A binder for this site has to satisfy charged, greasy and polar groups on one largely helical surface, where two adjacent arginines lie among tyrosines, leucines, serines, a methionine and an aspartate. The target is a cyanovirin-N domain-containing protein from Emmonsia crescens, and the binder is a nanobody. All structures and binding outcomes here are computed, and none is measured.

Target sequence: MKIFLPFALALISLGPKTVAAECYAQEGSEHCADRRSVYDSVNDYCIANFNSHANGGYKVYTYRTGKVIISHIGTWNSASECMTAGYSVLSDCYGLKDGGGWVGNGKSFNIQYCDLK

Starting nanobody: QVQLVESGGGSVQAGGSLRLSCAASGYTDNIIEIAWFRQAPGKGDERVAVIFTGNGITNYADSVKGRFTISQDNAKNTVYLQMNSLKPEDTALYYCASIGFDSYGADYDNWGQGTQVTVSS

Backbone model:
Amino acid sequence: MKIFLPFALALISLGPKTVAAECYAQEGSEHCADRRSVYDSVNDYCIANFNSHANGGYKVYTYRTGKVIISHIGTWNSASECMTAGYSVLSDCYGLKDGGGWVGNGKSFNIQYCDLK
Amino acid sequence: QVQLVESGGGSVQAGGSLRLSCAASGYTDNIIEIAWFRQAPGKGDERVAVIFTGNGITNYADSVKGRFTISQDNAKNTVYLQMNSLKPEDTALYYCASIGFDSYGADYDNWGQGTQVTVSS
């Protein structure tokens, strides 16, 4: 089943302007890409896409342990700034929820690393 | 197995500075991140700063942004927390924690015992 969590989940988290990560609402952790693969995907995504608009697209990274799906809105000044957004989601959400999003300064980063139930 | 030992705590007047150290030993090649936590009396734990040791990326809690800096010296397997412009509300037990690439859970794998920071008015 293909389930894309649109950046609209980031809109649900739009209280006062924040740069914090937020995890998906669903509990999960089934068929999850391993932690190393997930961090590698964030690195690869940000190196390739930090300064380009997503044009509504997303990237899928396929590993033996699972898939990683990444999308974003806006642009960052560097790959490192993009990775900071992605890493903050992983620090808060990996092992607890199937993915999460980061919203701040007119930008968003969304990542899913487990199959949605 | 990773072991974490904190040092550098002490007493300082408001507006002062301290530098904490978190020395890591053991299976350190597996570490993804080291975080500094603090616990004030009667309060829960707060994660104040994180460093991702592979590439040096950092994150900070809003309460400490602009005042605290986390950094690393990979040759010494040590992470530092430079705390500037200290306030009485920064008084807490400060401790570090790590999580590794082979962890499956959300919780940090290893925890230090902590070092006390006291900031007086």

Numbering runs sequentially along each chain and follows no antibody scheme. At the start, the binder's CDR2 lies against the target's Tyr39, Met83, Thr84 and Tyr87, while CDR3 meets Arg35, Arg36, Gly95 and Leu96. The binder's Glu33 and framework Arg47 hydrogen bond to the target's Ser91, and Arg47 also forms a salt bridge with its Asp92. Each mutant is built on, and compared with, the best design so far, called the incumbent.

F52H/F101D/G105Y is predicted to be unfavorable for binding. The mutant has no reliable pose. In the incumbent, Phe52 rests on the target's Tyr39 and Tyr87, Phe101 on its Arg36, and the Gly105 backbone hydrogen bonds to its Arg35. Making two nonpolar contacts polar or crowding the glycine position could each be responsible.

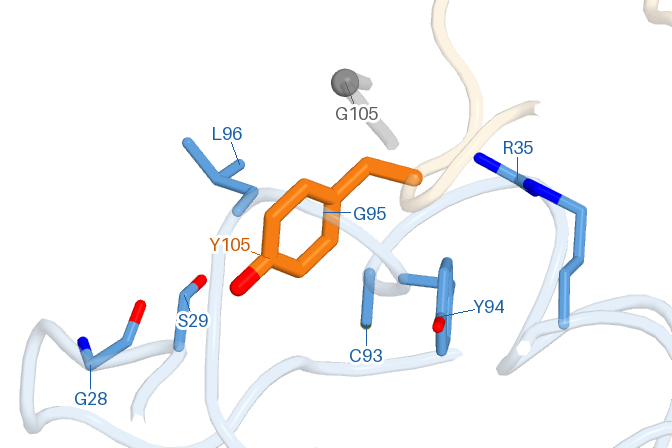
G105Y laid onto the earlier pose near the target's Arg35, Tyr94 and Gly95, with the old side chain gray, the new one orange and target residues blue. Only one of the repeated predictions is pictured each time, with dashes for its possible hydrogen bonds; the discussion ignores those that don't recur across predictions.

Swapping in I57V is expected to leave the nanobody a weaker binder. Ile57 covers the target's Met83, Thr84 and Tyr87, and with valine the complex cannot be modelled with confidence. As this is the only swap, the missing carbon probably matters for filling that patch.

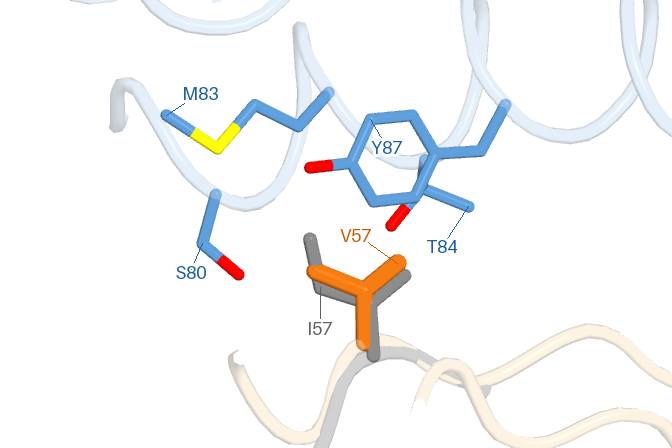
I57V beside the target's Ser80, Met83, Thr84 and Tyr87.

In silico, N30D/S103N should raise affinity greatly. Position 30 makes no lasting contact before or after, and Asn103 keeps the backbone hydrogen bond that serine made to the target's Arg35. Elsewhere, Ile57 reaches the target's Ser80 and Phe101 its Tyr39, while Ile32 leaves Arg35. Added negative charge may suit the arginines, but the contacts do not readily explain so large a gain. This mutant becomes the incumbent.

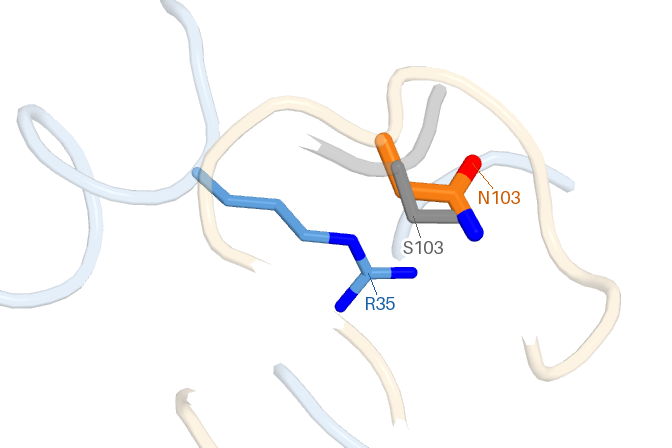
S103N beside the target's Arg35.

N59S/N103W/Y104S is predicted to be strongly unfavorable for binding. Ser59 loses asparagine's light contact with the target's Thr84, Tyr87 and Ser88, while Trp103 keeps the backbone bond to Arg35. Ser104 gives up tyrosine's packing on the target's Asp34 and only grazes Arg35, Tyr94 and Gly95. This mutant alone cannot show which swap is costly.

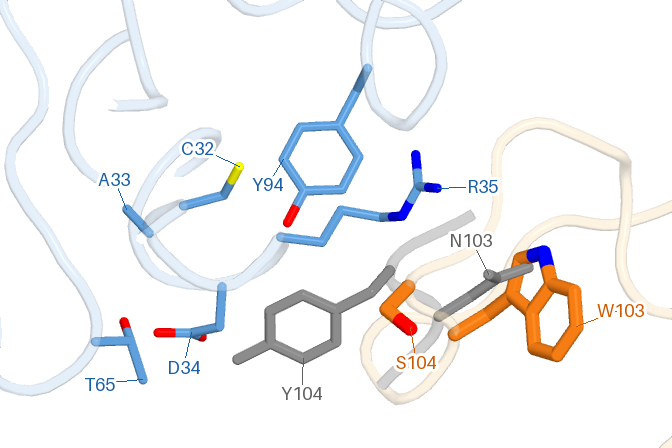
Y104S and N103W near the target's Asp34, Arg35 and Tyr94.

Swapping in N55I/A106R is expected to make a much weaker binder. No trustworthy pose emerges. Isoleucine cannot make the hydrogen bond from Asn55 to the target's Tyr87, and arginine brings bulk and positive charge to where Ala106 fits against the target's Gly95 and Leu96. Either could be damaging.

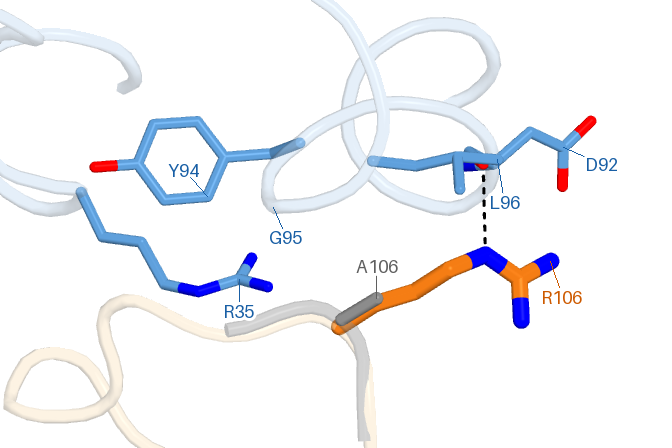
A106R near the target's Arg35, Asp92, Gly95 and Leu96.

In silico, I32V/F52P/G100R should lower affinity sharply. The binding mode becomes uncertain. Valine shortens a side chain that touches the target's Tyr39, and proline removes the ring lying on Tyr39 and Tyr87. Arginine at 100, where glycine brushes the target's Arg35, may add charge repulsion.

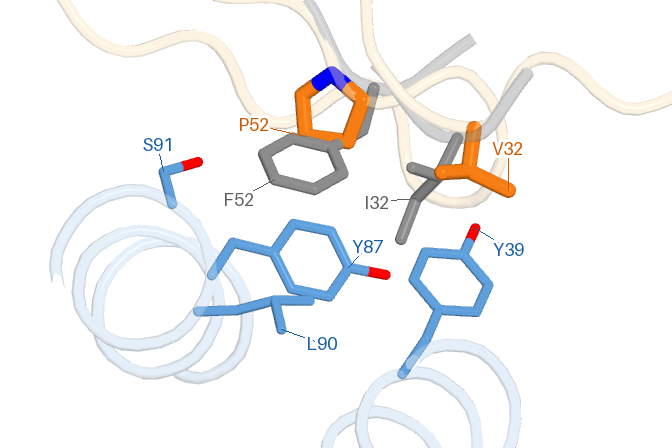
F52P and I32V laid onto the earlier pose near the target's Tyr39, Tyr87, Leu90 and Ser91.

F52W/N59L is computed to be unfavorable for binding. Trp52 keeps the packing on the target's Tyr39 and Tyr87, adds a hydrogen bond to Tyr39 and reaches Ser91, while Leu59 only skims Ser88. However, the binder's Asn55 stops packing on Tyr87 and its Phe101 leaves Tyr39. The larger ring may gain its contacts at its neighbors' expense.

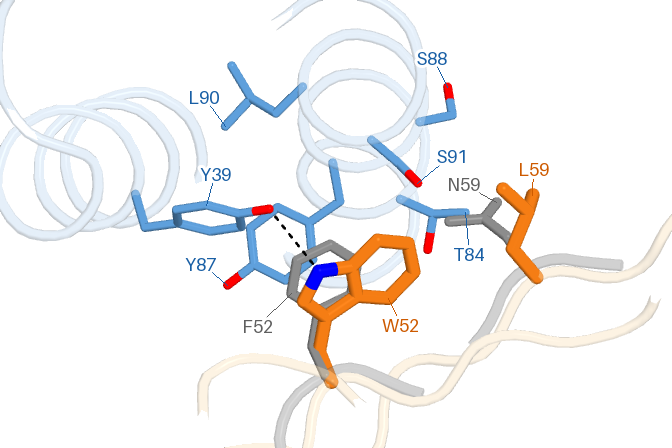
F52W and N59L near the target's Tyr39, Tyr87, Ser88 and Ser91.

Swapping in N103S/Y104P/D109E is expected to weaken binding greatly. The pose shifts, position 103 loses its backbone bond to the target's Arg35, and Pro104 loses the contact with Asp34. Position 109 makes no steady contact either way. Since Ser103 made that bond in the starting design, distortion of the loop by proline is a plausible cause.

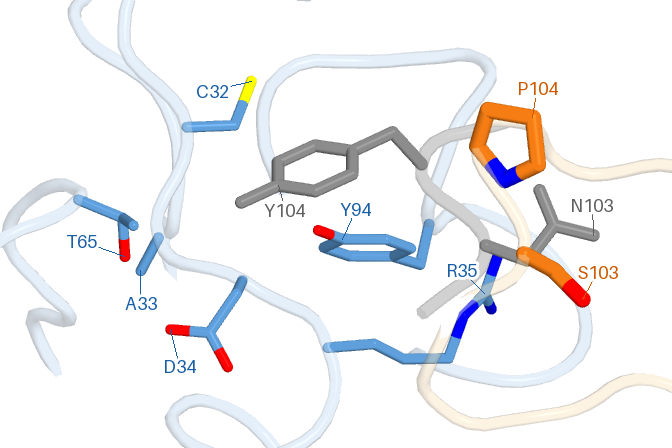
Y104P and N103S near the target's Asp34, Arg35 and Tyr94.

In silico, E33A/Y104H/G105D should lower affinity substantially. The mutant cannot be placed reliably. Alanine removes the hydrogen bond from Glu33 to the target's Ser91, histidine replaces the ring on its Asp34, and aspartate may restrict the glycine backbone that binds its Arg35. Their effects cannot be separated.

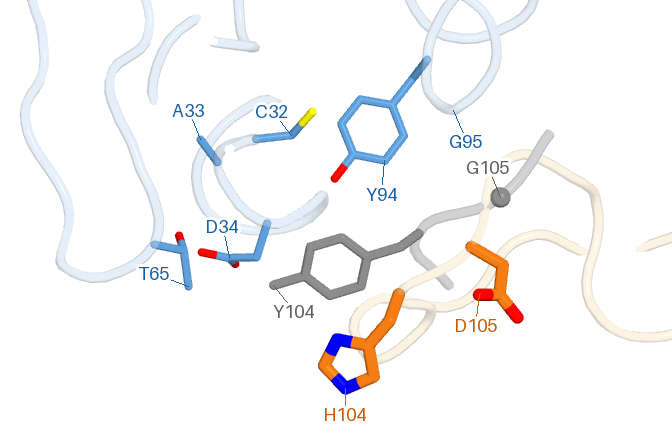
Y104H and G105D near the target's Asp34, Tyr94 and Gly95.

I32L/N59D is predicted to be highly unfavorable for binding. Both swaps look conservative, yet no dependable pose remains. Leucine changes the branching against the target's Tyr39, and aspartate puts a charge beside its uncharged Thr84, Tyr87 and Ser88. The old contacts are too modest to explain the size of the loss.

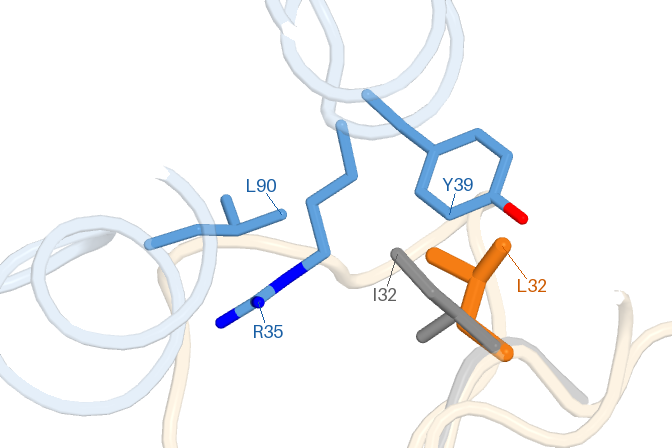
I32L laid onto the earlier pose near the target's Arg35, Tyr39 and Leu90.

Swapping in F52I/N103E/G105Y is expected to give a far weaker binder. The modelled complex is again unreliable. Isoleucine removes the flat ring from the target's Tyr39 and Tyr87, and the other swaps alter two residues whose backbones hold its Arg35. Glutamate might attract that arginine, but any such benefit is insufficient here.

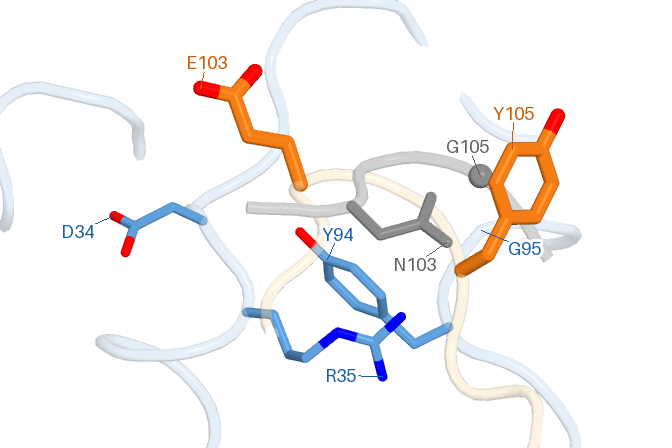
G105Y and N103E near the target's Asp34, Arg35, Tyr94 and Gly95.

In silico, Y104S should raise affinity. Serine abandons the packing on the target's Asp34 and lightly touches Tyr94 and Gly95, while the binder's Ile32 regains Arg35. A small residue may let CDR3 settle more comfortably. The result also suggests that the earlier loss with N59S/N103W/Y104S involves the other two swaps. This mutant is the new incumbent.

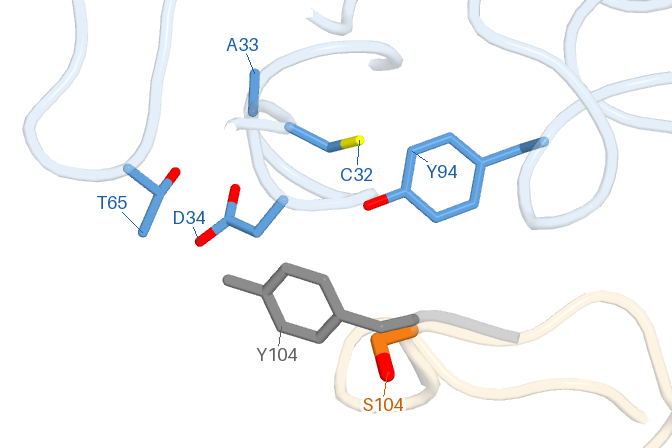
Y104S near the target's Asp34, Thr65 and Tyr94.

I32T/N55D is predicted to be unfavorable for binding. Thr32 retains only glancing contact with the target's Arg35 and Tyr39. Asp55 keeps the hydrogen bond to the target's Tyr87 and adds one to Asn43, and the binder's Glu33 and Asn59 gain bonds to Tyr39 and Ser88 respectively. The cost of stripping water from the new polar groups may outweigh these bonds.

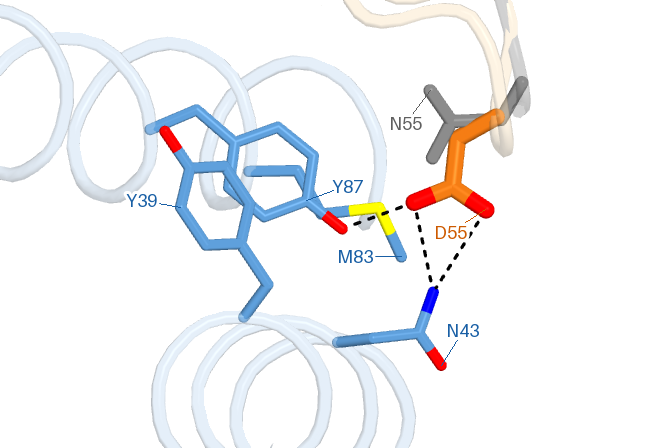
N55D near the target's Tyr39, Asn43, Met83 and Tyr87.

Swapping in G100N/S104G/A106V is expected to leave a much weaker binder. No convincing pose is found. The swaps add a side chain near the target's Arg35, remove one near Tyr94, and enlarge the residue against Gly95 and Leu96. Together they may reshape CDR3.

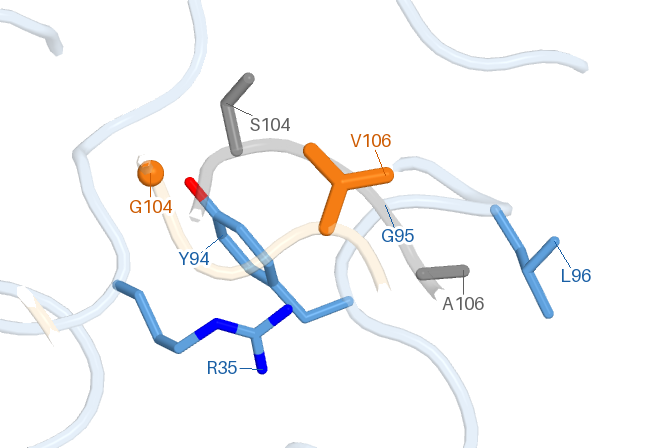
A106V and S104G laid onto the earlier pose near the target's Arg35, Tyr94, Gly95 and Leu96.

In silico, I57K/G100D/S104T should reduce affinity severely. The pose is left unresolved. Lysine puts a charge where Ile57 covers the target's Ser80, Met83, Thr84 and Tyr87. That is a likely culprit given this position's sensitivity to valine, though the two CDR3 swaps, both at light contacts, may contribute.

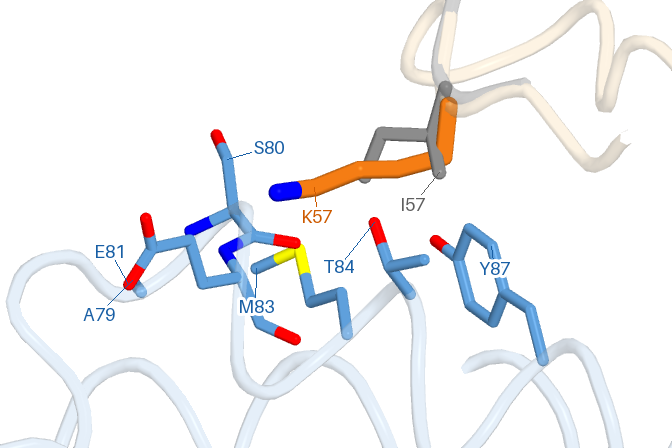
I57K laid onto the earlier pose near the target's Ser80, Met83, Thr84 and Tyr87.

I32A/G54E/F101W is predicted to be favorable for binding. Glu54 forms a salt bridge with the target's Arg36, where glycine only brushed Tyr39. Trp101 spans the target's Arg35, Arg36 and Tyr39, adding Arg35 to phenylalanine's contacts, while Ala32 largely withdraws and may make room for it. These gains appear to outweigh losing the binder's Arg47 bond to Ser91 and its Ile57 contact with Ser80. All three swaps carry forward.

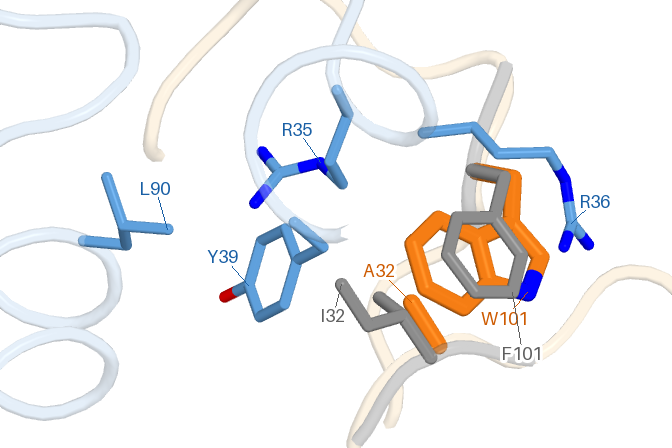
F101W and I32A near the target's Arg35, Arg36, Tyr39 and Leu90.

Swapping in T53P/G100E is expected to make a stronger binder. Position 53 stays off the target, and Glu100 only grazes the target's Arg35, losing a backbone bond that glycine makes in the incumbent. The benefit seems indirect: the binder's Glu54 now packs on Tyr39, its Asn55 bonds to Tyr39, and its Glu33 trades a Tyr39 bond for packing on Ser91. Proline may steady CDR2, though neither swap is tested alone. This mutant takes over as incumbent.

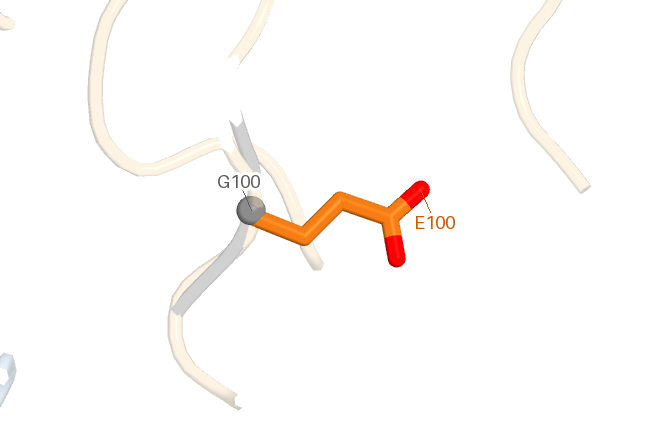
G100E, with no target residue close enough to be drawn.

In silico, I57L/W101L/G105N should lower affinity greatly. Leu57 keeps the target's Met83 and Tyr87 but loses Ser80 and Thr84, and Leu101 holds only Arg36. Asn105 preserves the backbone bond to Arg35. The binder's Asp30 gains a salt bridge to Arg36, but its Glu33 loses one to Arg35. Poorer coverage of two packing surfaces probably accounts for much of the decline.

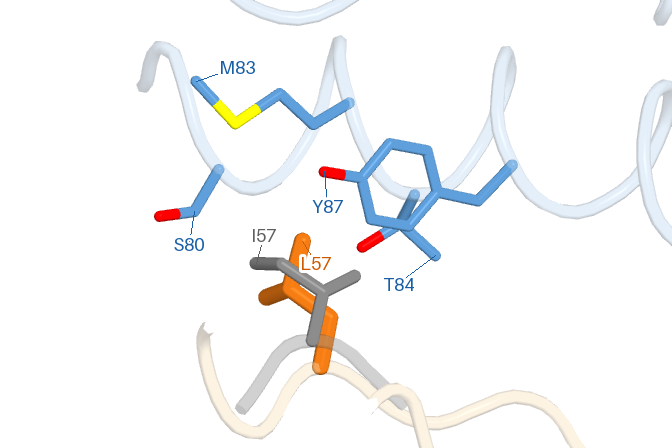
I57L beside the target's Ser80, Met83, Thr84 and Tyr87.

N55L/W101F is predicted to be unfavorable for binding. Phe101 reaches the same three target residues as tryptophan, but Leu55 loses asparagine's hydrogen bonds to the target's Tyr39 and Tyr87. The binder's Glu33 also loses its salt bridge to Arg35. The contacts point more toward position 55, although neither swap is isolated.

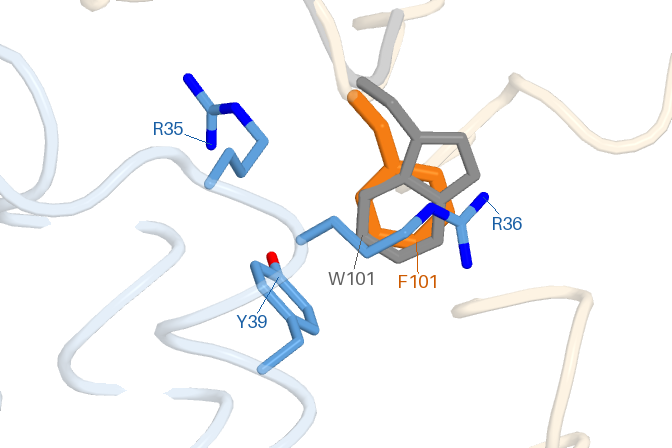
W101F beside the target's Arg35, Arg36 and Tyr39.

The best design is the starting nanobody with N30D/I32A/T53P/G54E/G100E/F101W/S103N/Y104S. Its interface is modelled with confidence, and it is predicted to bind far better than the start.

Final nanobody: QVQLVESGGGSVQAGGSLRLSCAASGYTDDIAEIAWFRQAPGKGDERVAVIFPENGITNYADSVKGRFTISQDNAKNTVYLQMNSLKPEDTALYYCASIEWDNSGADYDNWGQGTQVTVSS

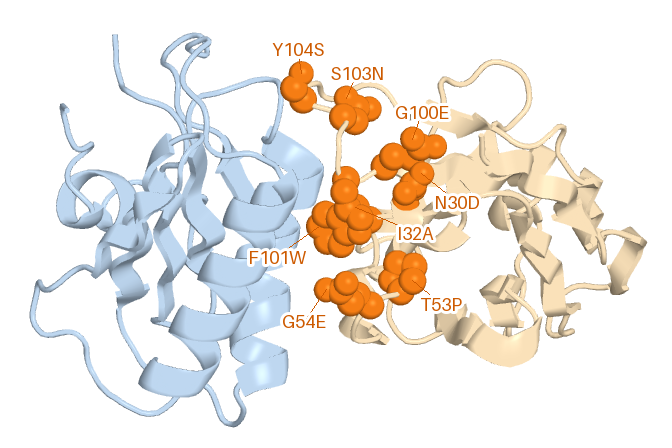
The final complex, with the target pale blue, the binder pale orange and side chains that differ from the start as orange spheres.

The predictions favor a binder that meets the target's arginines with both acids and packing. The binder's Glu33 pairs with Arg35 and its Glu54 with Arg36, while an aromatic at 101, tryptophan in the best design, covers both arginines and Tyr39. Ile99 and the backbones of Asn103 and Gly105 also hold Arg35. At the target's Ser91 and Asp92, the binder's Arg47 supplies a hydrogen bond and the opposite charge.

On the target's Tyr39 and Tyr87, the predictions favor phenylalanine at binder position 52 for packing and asparagine at 55 for hydrogen bonds. Isoleucine at 57 fits the surface around the target's Met83, where even valine falls short, and Asn59 rests on its Ser88. Near the target's Tyr94 to Leu96, small binder residues are favored: serine at 104, glycine at 105 and alanine at 106.

The swaps to avoid, on mostly combined evidence, are losing the ring at 52 or 101, making 55 nonpolar, reshaping 57, putting proline at 104 and adding bulk at 105 or 106. Extra hydrogen bonds alone do not ensure better predicted binding.